Client: How does the starting minibinder sit on this ferric uptake regulation protein?

Target: MVAQIKKQYLNYLKTNNLKSSKRRDFIFDFILQKKGHFTIDDLYQKLLVIDPDIGIATIYRTIRLLVDCGILTEHTFGEKKGYFELANSHLSHHGHLICIKCGKIIEFDNELIENYQEVLKKKYNFKIQSYKFEVYGICREC

Starting binder: GLIARYKAELERLFARSGRLKMRIISLRAQAARSGGEERERLNRQIESLMGEKRATDARIDEAAALLEAAEND

Consultant: All structures and binding outcomes here come from computation, not measurement. Two binder helices meet the target. On the first, Leu10 and Phe14 lie against target Tyr60, and Lys7 pairs with target Asp41. On the second, Asp57 and Asp61 form salt bridges with target Arg64, while Glu68 hydrogen-bonds to the backbone of target Ile56 and Ala57.

Client: What happens with binder Phe14 to Leu and Asp61 to Gln?

Consultant: Computed binding drops sharply, and no reliable pose emerges. Phe14 normally nestles among target Tyr60, Ile63, Arg64 and Phe84. Leucine may underfill that space, while glutamine gives up Asp61's charge pairing.

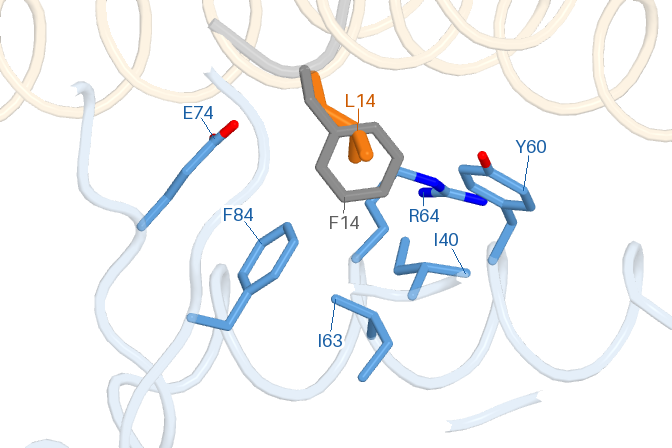
Phe14 to Leu, overlaid on the earlier pose near target Tyr60, Ile63 and Phe84, with the old side chain gray, the new orange and target residues blue. Only one of the repeated predictions is pictured each time, with dashes for its possible hydrogen bonds; the discussion ignores those that don't recur across predictions.

Client: And Leu10 to Gln, Phe14 to Met, Ala15 to Ser and Glu71 to Phe?

Consultant: Computed binding falls steeply, leaving the placement uncertain. Ala15 and Glu71 only graze the target, so I suspect the polar Gln10 and flexible Met14 cover target Tyr60 poorly.

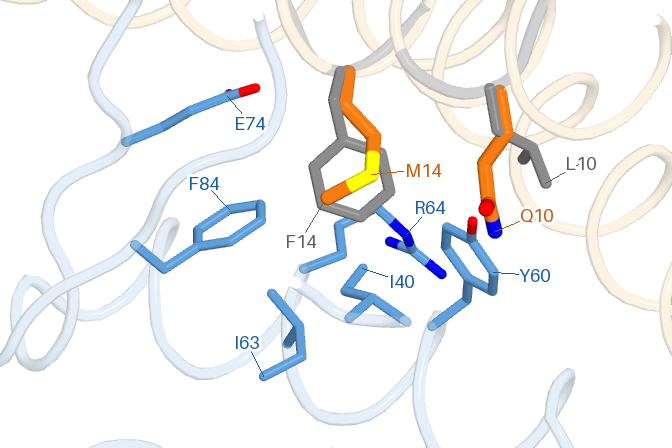
Phe14 to Met and Leu10 to Gln on the earlier pose, near target Tyr60 and Phe84.

Client: What about Glu11 to Gln, Arg12 to Lys, Ala64 to Leu and Glu68 to Gln?

Consultant: Computed binding holds about level. Leu64 trades target Ala57 for Arg61 while keeping Tyr60. Gln68 exchanges the backbone hydrogen bonds for one to target Arg61, and positions 11 and 12 contribute little. Gains and losses may cancel, so the starting design remains the current lead.

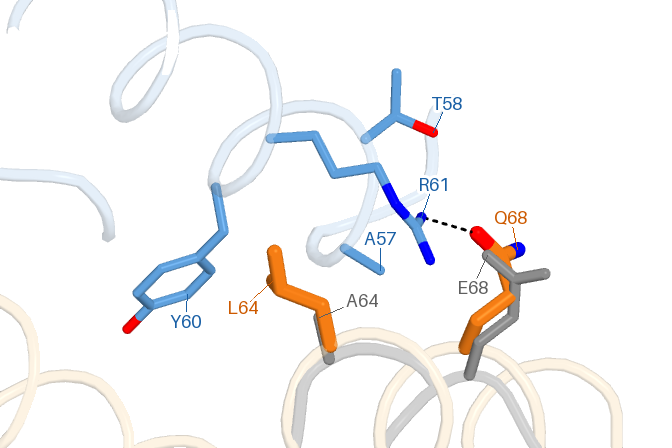
Glu68 to Gln and Ala64 to Leu near target Ala57, Tyr60 and Arg61, with the old binder overlaid on the new pose.

Client: Ala15 to Leu with Glu68 to Trp?

Consultant: Down goes computed binding, by a wide margin, with no dependable pose. Tryptophan cannot accept hydrogen bonds from the target backbone as glutamate can, and may be too bulky.

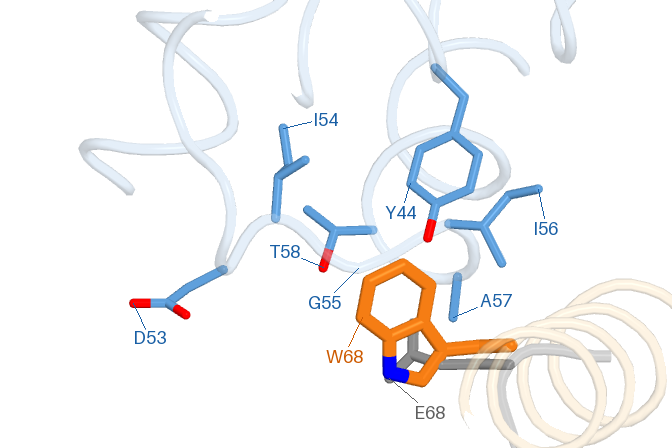
Glu68 to Trp on the earlier pose, beside target Gly55, Ile56 and Ala57.

Client: Ala65 to Lys with Glu68 to Val?

Consultant: This variant's computed binding is far lower, its pose unresolved. Valine lacks glutamate's reach and polar tip, and Lys65 might repel target Arg61.

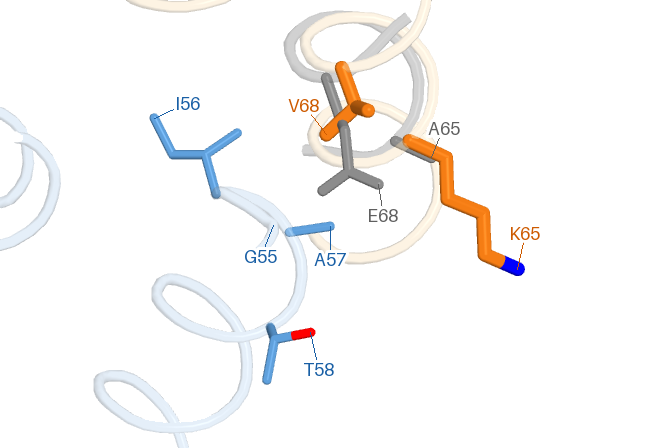
Glu68 to Val and Ala65 to Lys near target Ile56 and Ala57.

Client: How do Ala15 to Gln and Ala65 to Asn fare?

Consultant: Computed binding goes up, making this the current lead. Both alanines only brush the target. Gln15, on the first helix, now hydrogen-bonds to target Thr76 and rests on Lys81; Asn65, on the second, hydrogen-bonds to target Arg61. Longer polar side chains seem to reach partners that alanine cannot.

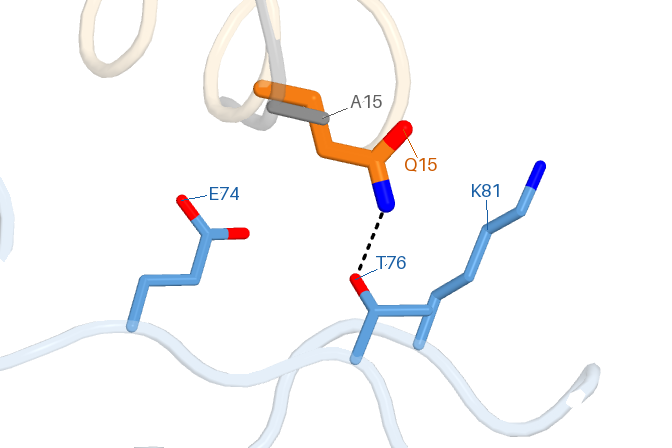
Ala15 to Gln near target Glu74, Thr76 and Lys81.

Client: Then Leu10 to Phe and Asn65 to Gln?

Consultant: The pair sends computed binding far down, without a credible pose. A rigid ring may crowd target Tyr60 where leucine fits, and the longer amide may miss Arg61.

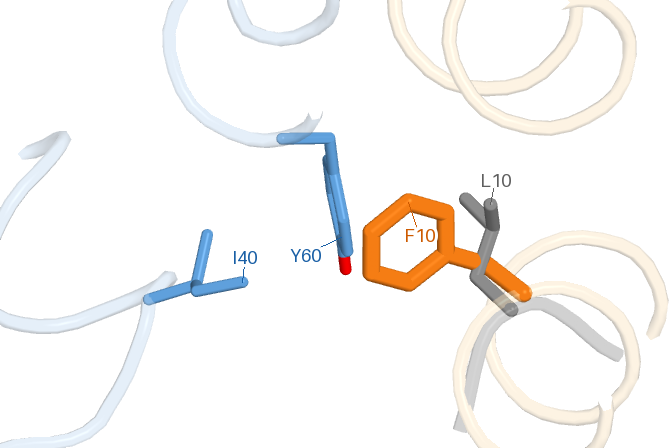
Leu10 to Phe on the earlier pose, near target Ile40 and Tyr60.

Client: Gly18 to Glu and Asp57 to Asn?

Consultant: They raise computed binding and join the current lead. Gly18 has no steady partner, whereas Glu18 forms a salt bridge with target Arg64. Asn57 gives up its own bridge to that arginine but stays against it, and replaces a like-charge encounter with target Asp68 by a hydrogen bond. Better charge matching plausibly explains the gain.

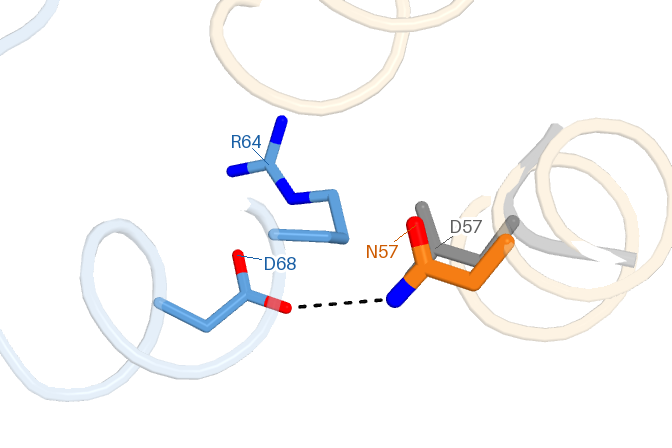
Asp57 to Asn beside target Arg64 and Asp68.

Client: What do Gln15 to Phe and Glu68 to Thr do?

Consultant: They lower computed binding greatly. Phe15 loses glutamine's contact with target Lys81 and finds no replacement. Thr68 scarcely reaches target Ala57, and the backbone hydrogen bonds disappear, probably because threonine is too short.

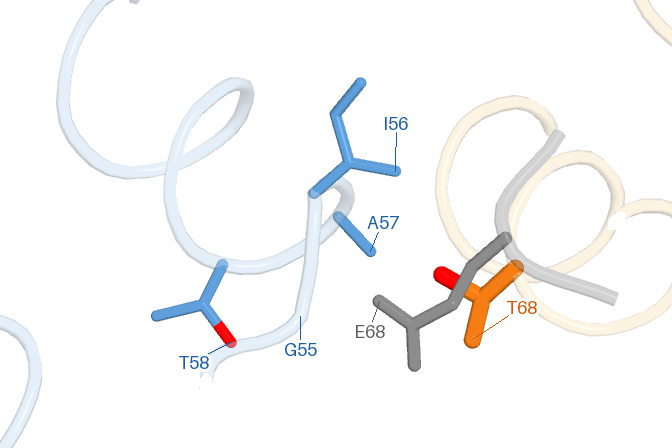
Glu68 to Thr near target Gly55, Ile56 and Ala57.

Client: Consider Gln15 to Lys, Glu18 to Thr, Asn57 to Glu and Glu71 to Asp.

Consultant: Computed binding declines heavily. Lys15, Thr18 and Asp71 find hydrogen bonds with the target's Lys80 backbone, Glu74 and Tyr44, respectively. However, the bridge from position 18 to target Arg64 goes, and Glu57 restores negative charge beside target Asp68. Those costs may outweigh the new bonds.

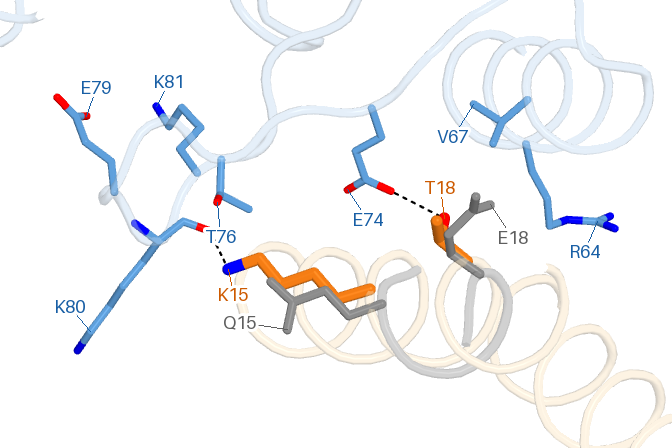
Gln15 to Lys and Glu18 to Thr near target Arg64, Glu74, Thr76 and Lys80.

Client: Ile60 to Trp and Asp61 to Phe?

Consultant: There is a large fall in computed binding, and no settled pose. In the current lead, Ile60 leans on target Arg64 and Asp61 pairs with target Arg61. Two aromatics remove that charge and may crowd the arginines.

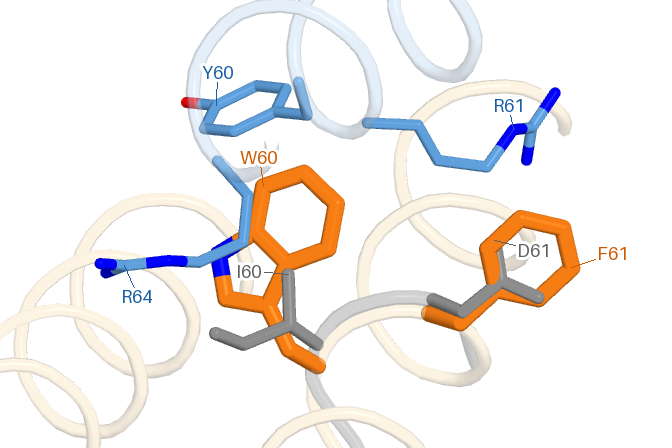
Ile60 to Trp and Asp61 to Phe on the earlier pose, facing target Arg61 and Arg64.

Client: Phe14 to Tyr and Lys53 to Asn?

Consultant: Computed binding plunges, and the pose is unreliable. Tyrosine's hydroxyl may be unwelcome among target Ile63 and Phe84, but Asn53 also forfeits a salt bridge to target Asp68, so the cause is unclear.

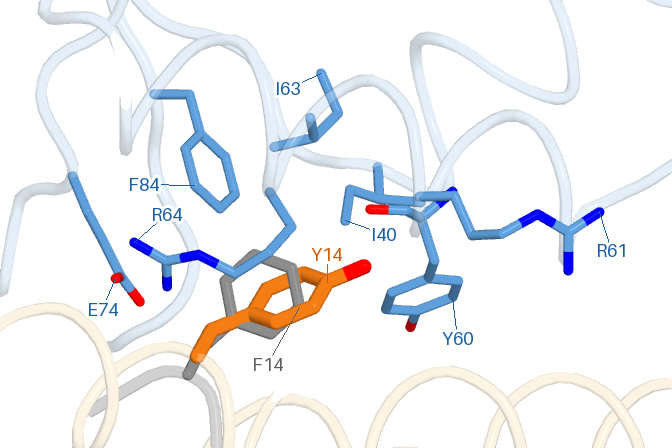
Phe14 to Tyr on the earlier pose, among target Tyr60, Ile63 and Phe84.

Client: Glu18 to Met, Lys21 to Ser, Asn57 to Arg and Glu68 to Ile?

Consultant: This set takes computed binding much lower, with no trustworthy placement. Met18 cannot form the salt bridge, Ser21 probably falls short of target Val67's backbone, Arg57 may repel target Arg64, and Ile68 has no polar tip.

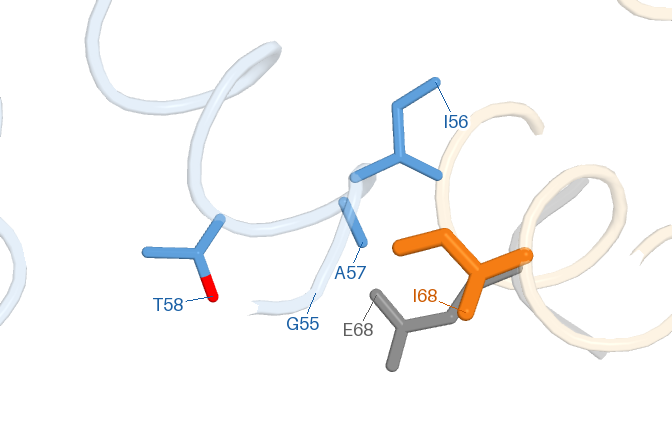
Glu68 to Ile on the earlier pose, beside target Ile56 and Ala57.

Client: Lys7 to Arg, Leu10 to Ile, Ile25 to Glu and Ala64 to Ile?

Consultant: Computed binding rises, and all these mutations carry forward. Arg7 keeps the bridge to target Asp41, adds packing on Ile56 and Tyr60, and hydrogen-bonds to that tyrosine. Ile10 stays on the same ring, Ile64 adds target Arg61 to alanine's contacts, and Glu25 has no steady partner. Fuller enclosure of target Tyr60 may be the reason, though no mutation is isolated.

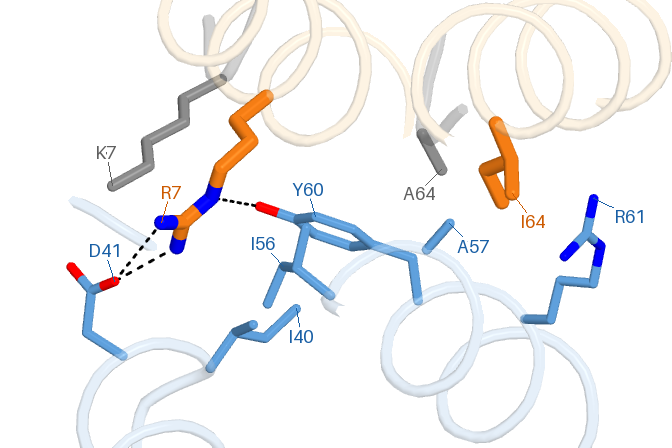
Lys7 to Arg and Ala64 to Ile around target Asp41, Ile56, Tyr60 and Arg61.

Client: Glu38 to Arg with Asn65 to Glu?

Consultant: Computed binding barely moves, so the current lead stands. Position 38 stays clear of the interface, and Glu65 loses the hydrogen bond to target Arg61 without forming a salt bridge.

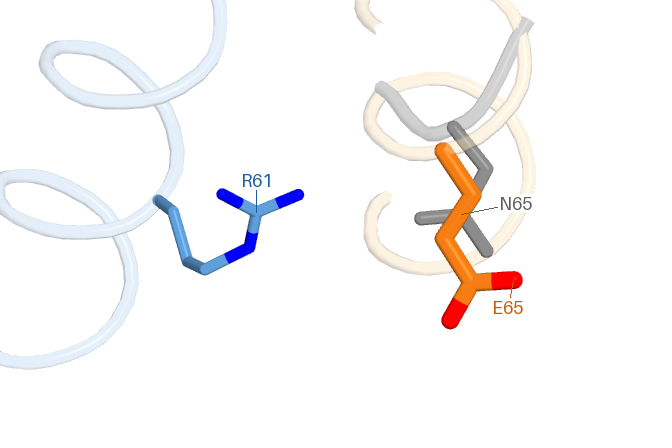
Asn65 to Glu near target Arg61.

Client: Ala4 to Glu with Asn65 to Glu?

Consultant: Computed binding is essentially unchanged, and neither is kept. Position 4 has no lasting target contact, and the bond to target Arg61 again vanishes, suggesting it is dispensable here.

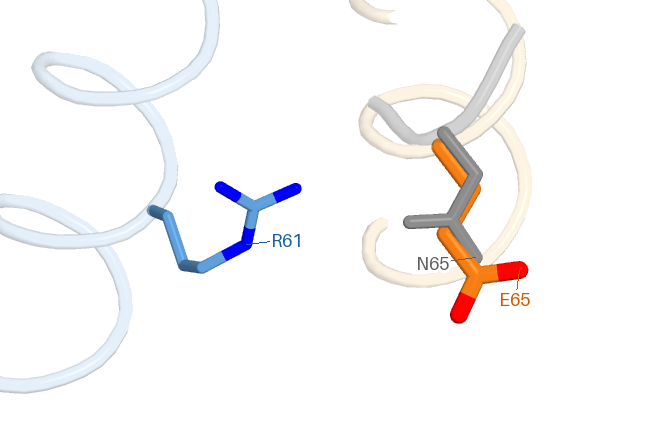
Asn65 to Glu beside target Arg61.

Client: Which design comes out best?

Consultant: The one combining Arg7, Ile10, Gln15, Glu18, Glu25, Asn57, Ile64 and Asn65, with a confident pose and computed binding far above the start: GLIARYRAEIERLFQRSERLKMRIESLRAQAARSGGEERERLNRQIESLMGEKRATNARIDEAINLLEAAEND

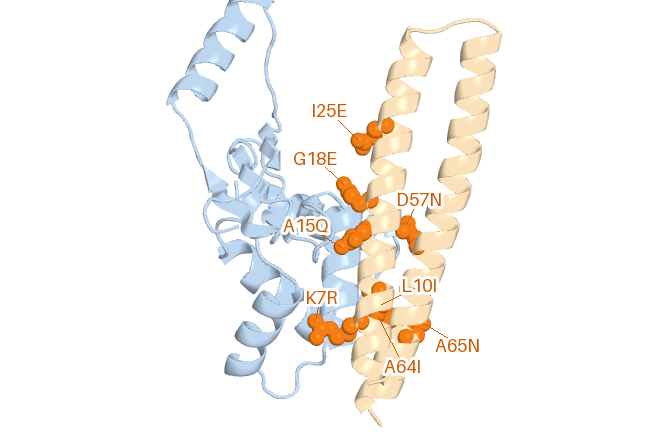
The final complex, target pale blue and binder pale orange, with changed side chains as orange spheres.

Client: So what does this target want?

Consultant: The predictions favor phenylalanine at binder position 14, among target Ile40, Tyr60, Ile63 and Phe84, with aliphatic residues at 10, 64 and 67 around that tyrosine. They favor Arg7 against target Asp41, Gln15 reaching toward target Thr76, and Ile60, acidic Asp61 and neutral Asn57 along target Arg64. Position 68 seems to need a long polar side chain, Glu or Gln. In the final model, Glu68 pairs with target Arg61 while Glu71 takes over the backbone hydrogen bonds. Glu18 ends up beside target Glu74, so its earlier salt bridge may be inessential.

They disfavor replacing Phe14, aromatics at 10, 15, 60 or 61, charge at 57, and short or hydrophobic residues at 68. These mutations all come in combinations, so individual blame remains an inference.